Biochemist: The target is holo-[acyl-carrier-protein] synthase: MILGIGTDLANIDRMEKTLARFGERFRNRVFTPLEQAKAERRADVAGTYAKRWAAKEACSKALGTGLRMGIAWKDMSVANLETGQPVMRLTGWAAERLASMTPPGHEAVVHVSLTDDHPWAQAFVVIEARPRAAPPA

The starting binder is: MMTKEEKEKKLKNLEENLELLKDLMEYSKNPALAFIKFADSSDDGDGPYTLQEYIEAIERVKKQ

Computed backbone of the complex, before any changes:
Amino acid sequence: MILGIGTDLANIDRMEKTLARFGERFRNRVFTPLEQAKAERRADVAGTYAKRWAAKEACSKALGTGLRMGIAWKDMSVANLETGQPVMRLTGWAAERLASMTPPGHEAVVHVSLTDDHPWAQAFVVIEARPRAAPPA
Amino acid sequence: MMTKEEKEKKLKNLEENLELLKDLMEYSKNPALAFIKFADSSDDGDGPYTLQEYIEAIERVKKQ
């Protein structure tokens, strides 16, 4: 079942200005070390950061907390599967919120899809609850 | 008692964080939520967590 959905657009040129002006102060406040390592390896560094920013904004919308709960940007991290597919990894208050919205006997999966068409980066997040598999007999 | 050098470093750090907060609020499509996320994203442990706390901290350091 779908628990939440969110999308966001982020301007890559604007991200580039923030990166240039604030450097590690910005990067360390918003992005995990994993996310920074990924972005710094890419030809389009600013675009990769912009996608991660959009992903966190989209994830915040999908969690549906609004102003009731502050959730740190670093608690919503983009990681990659072995196939290269992006996924959201939640920690801290983000994980607590996800658990609270997940029905008993279910596990949540936070899907993310990323794209860009300069100057725009876009993220789309779907939170899905799946029935938890029974342990082997 | 802070030294002059410690006071200058602390004031610069607070002012730079306030400027970053302003920038991210402008970048976000939900400035109020960006503010809350900024406050919850502090890794320093000792810093102010709200806009009012930033303003008050700056004023206190200036008075020392």

Structural biologist: All structures here are models, and the binding effects estimated from them have not been tested experimentally.

Biochemist: What does the binder replacement L33M do?

Structural biologist: It is predicted to bind about as well, so the starting design remains our reference, the best so far. In helix 2, leucine only grazes target S60, G66 and L67. Methionine rests more fully against G66 and L67, with no evident benefit.

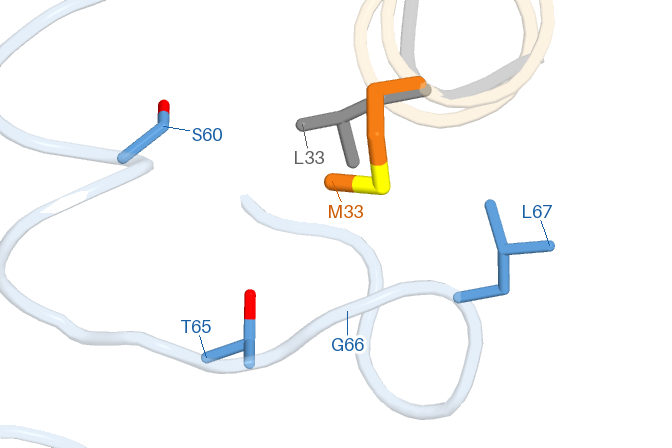
L33M is shown with the old side chain gray, the new one orange, and target S60, G66 and L67 blue. Throughout, dashed lines are the polar contacts of just the one model drawn; some don't hold up in repeat predictions, and the text doesn't count them.

Biochemist: How about E16R/N17T/L24R/L33F?

Structural biologist: That variant is predicted to bind far worse, and cannot be placed reliably. In the reference, binder E16 forms a salt bridge and N17 a hydrogen bond with target R25, while L24 lies against target F26, W53 and W73. Arginines may suit neither environment, but the replacements cannot be judged separately.

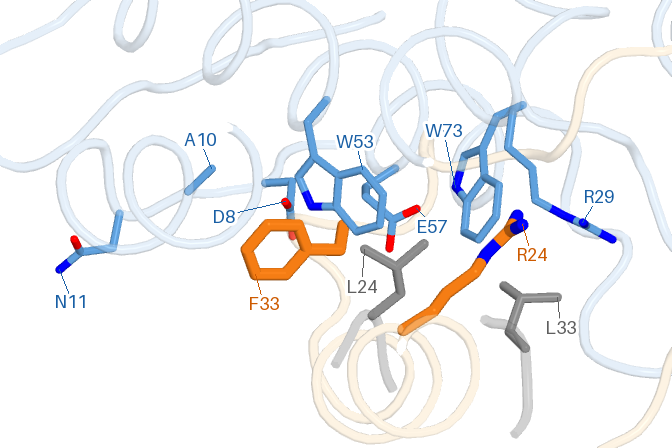
L24R/L33F is overlaid on the reference pose near target W53, E57 and W73.

Biochemist: And N13Y/S42T?

Structural biologist: Predicted binding is far worse, with no dependable pose. Binder N13 in helix 1 originally hydrogen-bonds to target R25, and loop residue S42 brushes target R29. Tyrosine may be too large to keep that bond, though either replacement could be responsible.

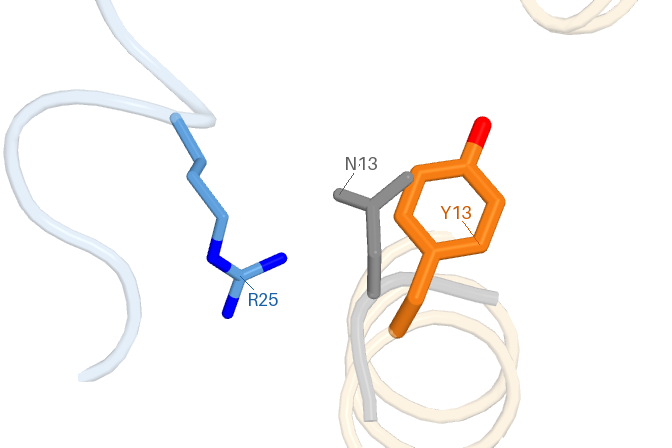
N13Y appears beside target R25.

Biochemist: What happens with L24E alone?

Structural biologist: It is predicted to bind far worse, and its placement is uncertain. This helix 1 leucine sits against target F26, W53 and W73. Burying a charge among those aromatic rings is probably costly, which also fits the earlier variant containing L24R.

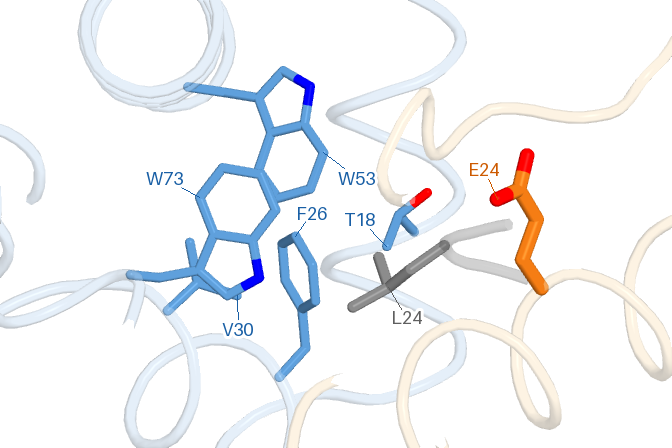
L24E is shown with target F26, W53 and W73.

Biochemist: What about L20M?

Structural biologist: This one is predicted to bind worse. Binder L20, a helical turn from L24, nestles against target F22, R25 and F26. Methionine is also hydrophobic, so leucine's branched shape may matter, though there is no trustworthy pose to check.

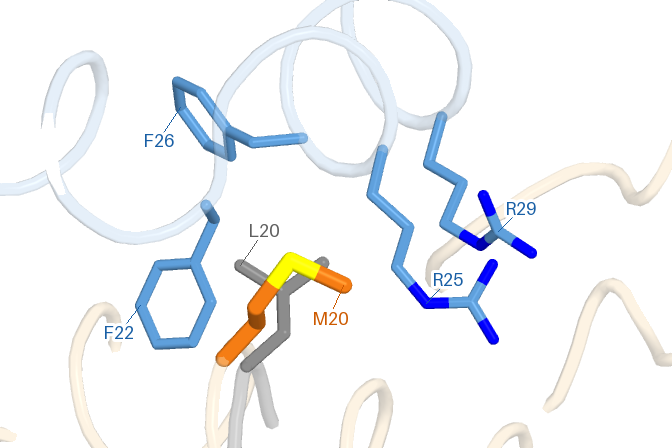
L20M appears with target F22, R25 and F26.

Biochemist: How does K29L/D40G fare?

Structural biologist: The pair is predicted to bind far worse and has no reliable pose. In the binder's loops, K29 originally hydrogen-bonds to the backbone of target L9, and D40 touches target G70 and A72. Losing lysine's amine or loosening a loop with glycine could contribute.

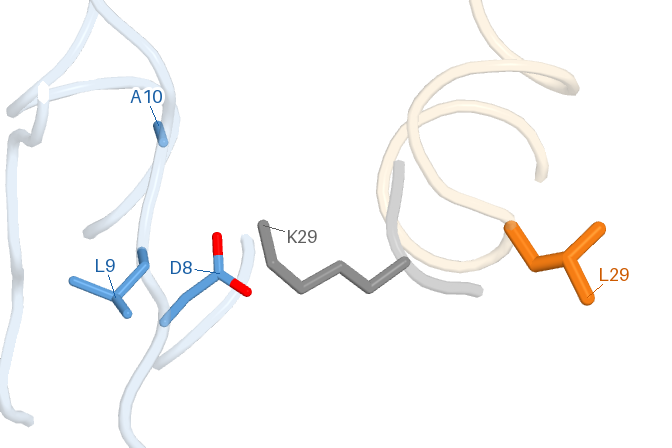
K29L is overlaid on the reference pose beside target D8, L9 and A10.

Biochemist: And E19D/A34Y?

Structural biologist: Binding is predicted to be far worse, with the arrangement unresolved. Binder E19 in helix 1 pairs with target R21 and touches F22, while binder A34 grazes target W73. Aspartate may fall short, or tyrosine may crowd helix 2.

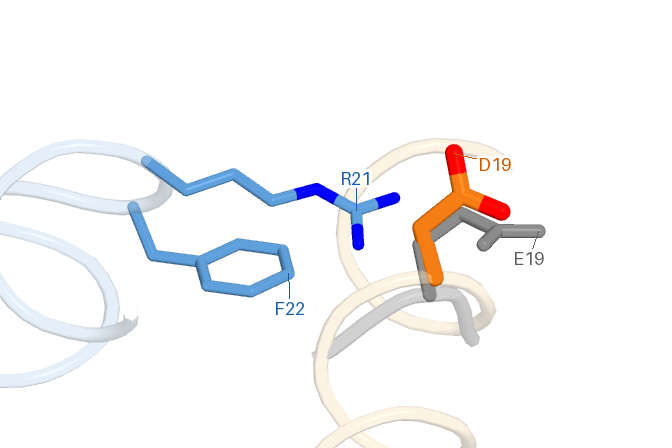
E19D is overlaid on the reference pose near target R21 and F22.

Biochemist: What comes of D23M/D40R?

Structural biologist: Predicted binding is essentially unchanged, and the reference stays. Binder M23 gives up aspartate's salt bridge to target R14 and hydrogen bonds to R14 and T18, but lies against T18 and F22. Binder R40 keeps target G70 and A72 and adds W93. These changes may be minor or may cancel.

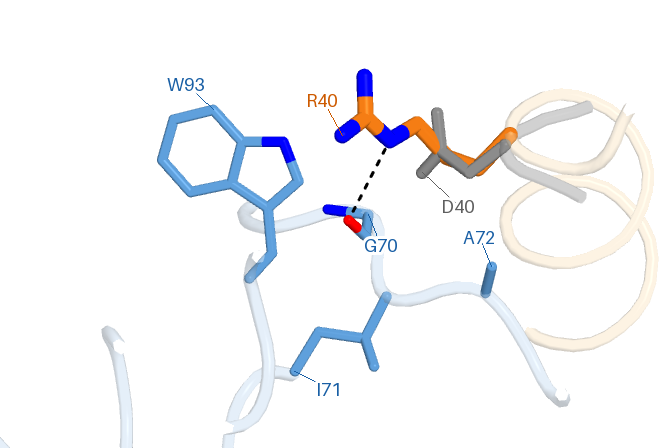
D40R is shown with target G70, A72 and W93.

Biochemist: What about D43P?

Structural biologist: It is predicted to bind much the same and is not kept. This loop position goes from no lasting contact to skimming target R29, while binder Y27 gains packing against target N11. Neither seems to matter much.

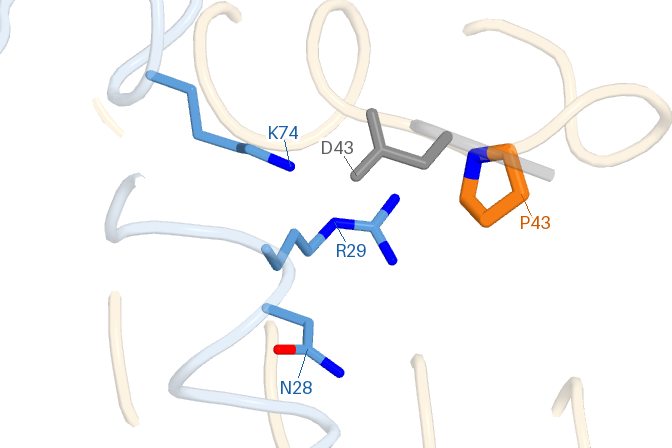
D43P appears with target N28, R29 and K74.

Biochemist: And the round with L20A/S28T?

Structural biologist: That design is predicted to bind far worse, without a credible pose. Alanine probably leaves a gap against target F22 and F26, while threonine could disturb the hydrogen bond from binder S28, at the end of helix 1, to target E57.

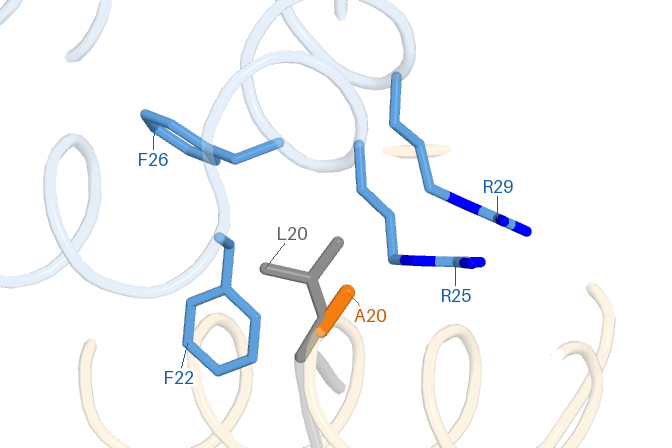
L20A is overlaid on the reference pose with target F22, R25 and F26.

Biochemist: What does N17Y/S42Q do?

Structural biologist: It is predicted to bind far worse, and its contacts are uncertain. Binder N17 originally hydrogen-bonds to target R25, with binder S42 just reaching target R29. These larger, neutral side chains may fit poorly beside the arginines.

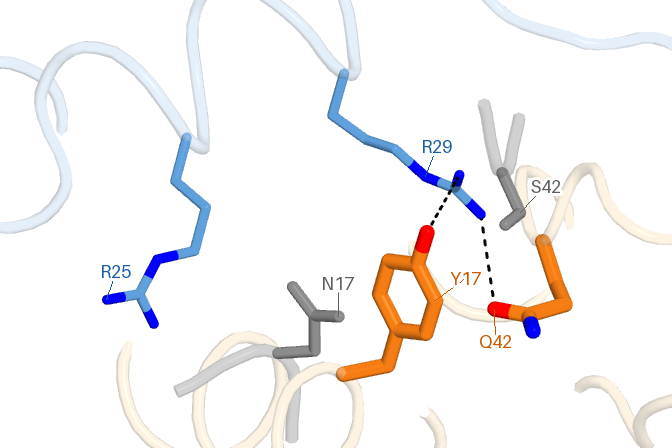
N17Y/S42Q is shown with target R25 and R29.

Biochemist: How about Y27M?

Structural biologist: This variant is predicted to bind better and becomes the reference. In helix 1, methionine loses tyrosine's hydrogen bond to the target N11 backbone, keeps R14, M15 and W53, and adds F26. The binder shifts, losing its E16 and K37 salt bridges to target R25 and E57, and its K29 hydrogen bond to target L9. A flexible hydrophobic chain may fit the aromatic patch well enough to outweigh those losses.

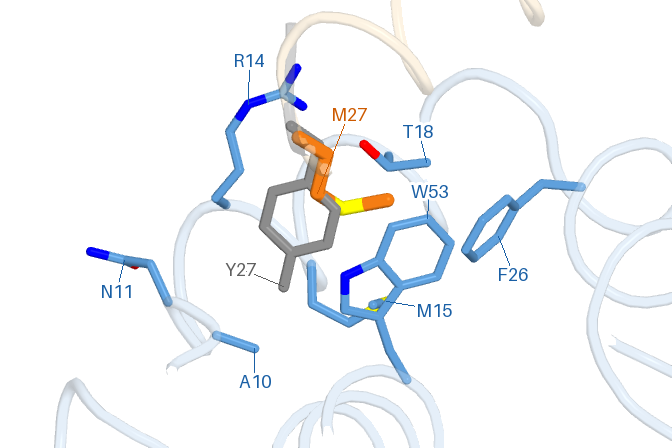
Y27M appears with target N11, R14, M15, F26 and W53.

Biochemist: What follows from D23T/D43P?

Structural biologist: Predicted binding is better, and both replacements join the reference. Binder T23 keeps target F22 but drops the polar bonds to R14 and T18. Position 43 still makes no lasting contact, and binder M27 loses target M15. These contacts do not explain the gain. D43P alone was neutral, which hints at threonine, but that was on an earlier reference.

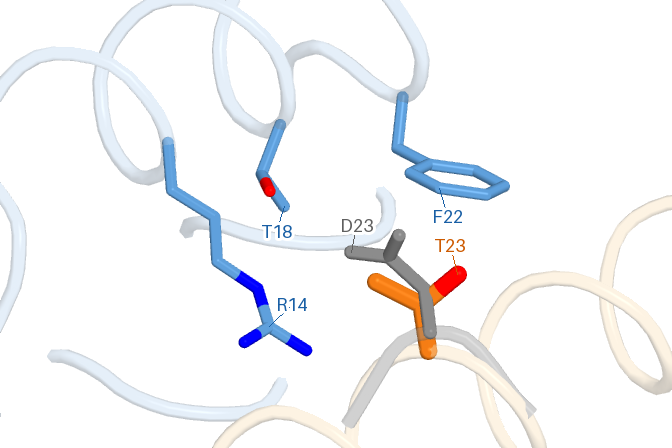
D23T is shown with target R14, T18 and F22.

Biochemist: And L20F/E26R?

Structural biologist: The combination is predicted to bind far worse. Binder F20 adds target R29 to leucine's contacts, but binder N13 and E16 lose contacts with target R25. Reversing the charge at helix 1 position 26 removes a salt bridge to target R14. Crowding, repulsion or both could be responsible.

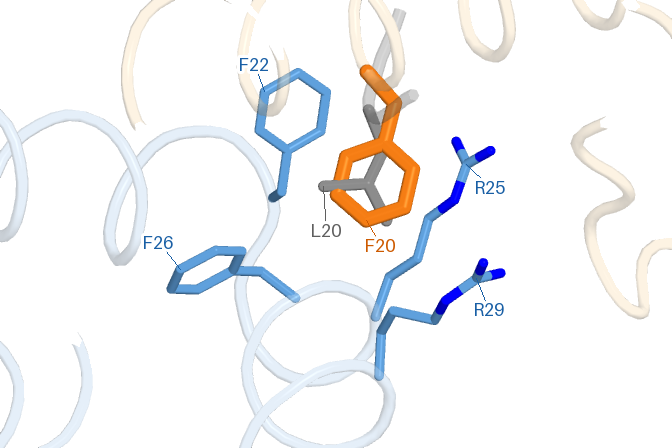
L20F appears with target F22, R25, F26 and R29.

Biochemist: What about S28Y/K29V?

Structural biologist: It is predicted to bind far worse. Binder Y28 keeps serine's contacts with target W53 and E57 and adds W73, while V29 loses a faint contact with target L9. Binder M27 and L33 also part from target F26 and W73, respectively, so tyrosine's bulk may displace useful packing.

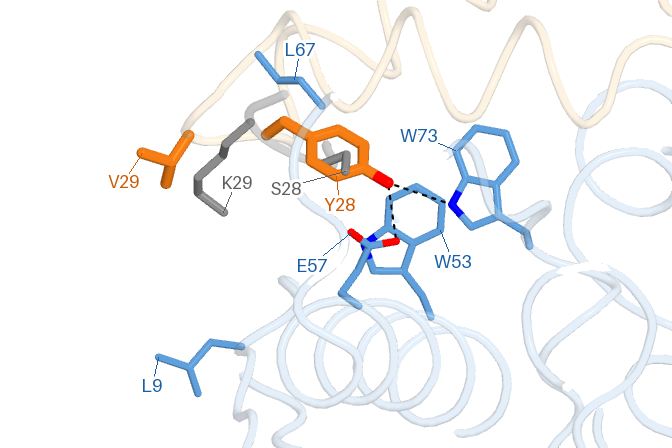
S28Y/K29V is shown with target L9, W53, E57 and W73.

Biochemist: How does N17D/A39P/D40P/S42E fare?

Structural biologist: It is predicted to bind better, and the whole set enters the reference. Binder D17 replaces a hydrogen bond to target R25 with salt bridges to R25 and R29. In the binder's loop, P40 surrenders the salt bridge that D40 now makes with R25, but E42 forms one. The P39 backbone and S41 hydrogen-bond to R29, while binder F38 leaves it. Acids complement these arginines and prolines may steady the loop, though no replacement can be credited alone.

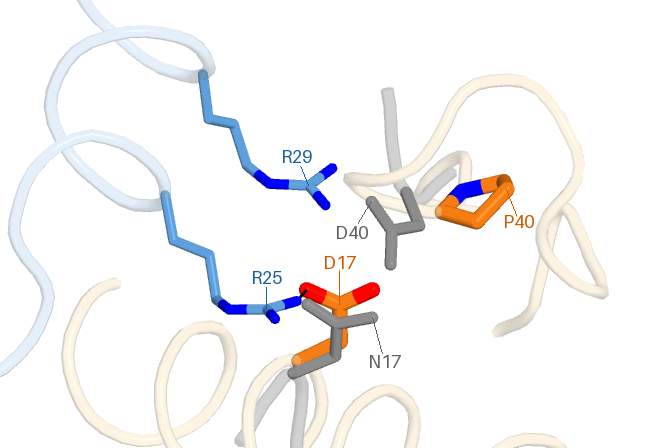
N17D/D40P appears with target R25 and R29.

Biochemist: What happens with S28H/L33Y?

Structural biologist: Binding is predicted to be far worse. Binder H28 still hydrogen-bonds to target E57 but leaves W53, and Y33 loses leucine's packing against target L67 and W73. Binder M27 again loses target F26, suggesting that the larger residues unsettle the hydrophobic fit.

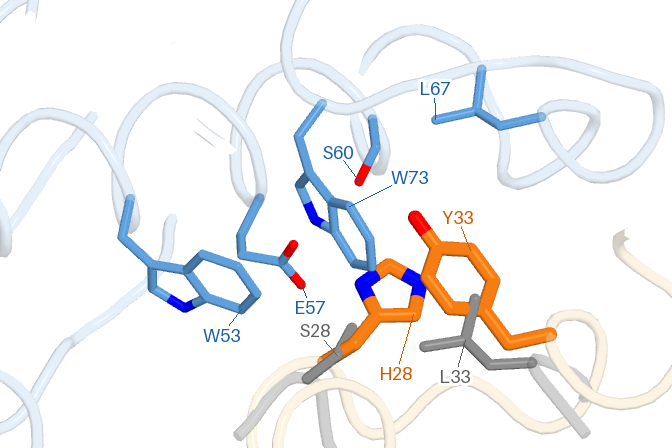
S28H/L33Y is shown with target W53, E57, L67 and W73.

Biochemist: And E16Q/S28R/F38D/E42Q?

Structural biologist: This design is predicted to bind far worse, and its pose moves. Binder Q16 and Q42 lose salt bridges to target R21 and R25, respectively. Binder R28 loses the hydrogen bond to target E57, and D38 trades packing against target W73 for a hydrogen bond. Binder L24 and M27 also lose some aromatic contacts. Poorer charge pairing and packing probably both contribute.

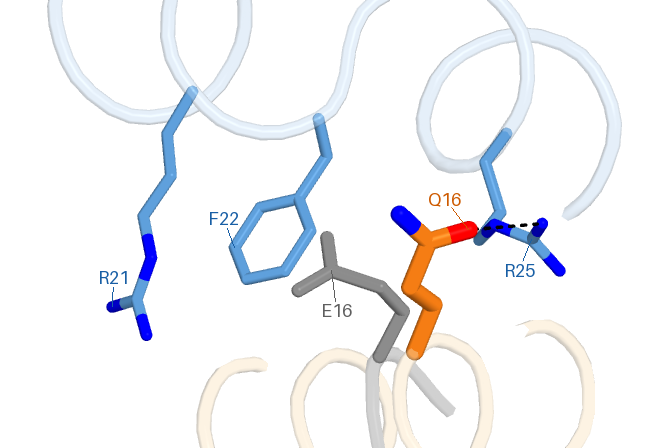
E16Q appears with target R21, F22 and R25.

Biochemist: Which design comes out best overall?

Structural biologist: The one carrying N17D/D23T/Y27M/A39P/D40P/S42E/D43P, which is predicted to bind far better than the start and has a confidently modeled interface: MMTKEEKEKKLKNLEEDLELLKTLMEMSKNPALAFIKFPPSEPDGDGPYTLQEYIEAIERVKKQ

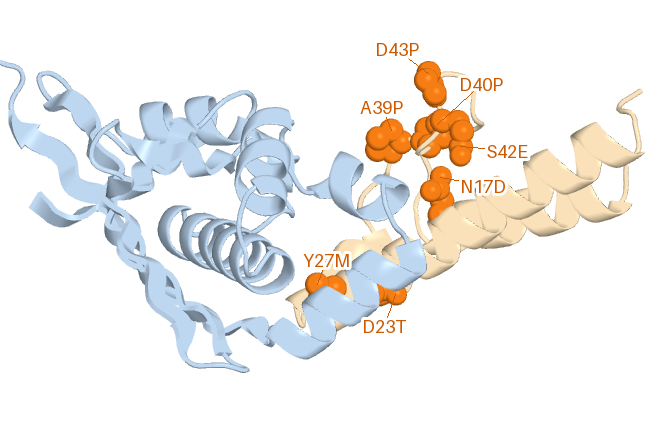
The final complex shows the target in pale blue and the binder in pale orange, with side chains that differ from the start as orange spheres.

Biochemist: So what does this target want from a binder?

Structural biologist: The predictions favor aliphatic side chains along helix 1, with binder L20, L24 and M27 covering target F22, F26, W53 and W73. Binder L33, I36 and F38 extend that packing across target L67 and W73. They also favor acids at binder positions 16, 17 and 42, facing target R21, R25 and R29, together with a proline-containing loop. A small serine at 28 suits the space by target W53 and E57, while position 23 need not be charged.

They disfavor charge at 24 and replacing leucine at 20. Larger residues at 28 also look risky, although these always came with other replacements. Above all, avoid adding bulk that wins local contacts while pulling the binder's hydrophobic residues off the target's aromatic patch.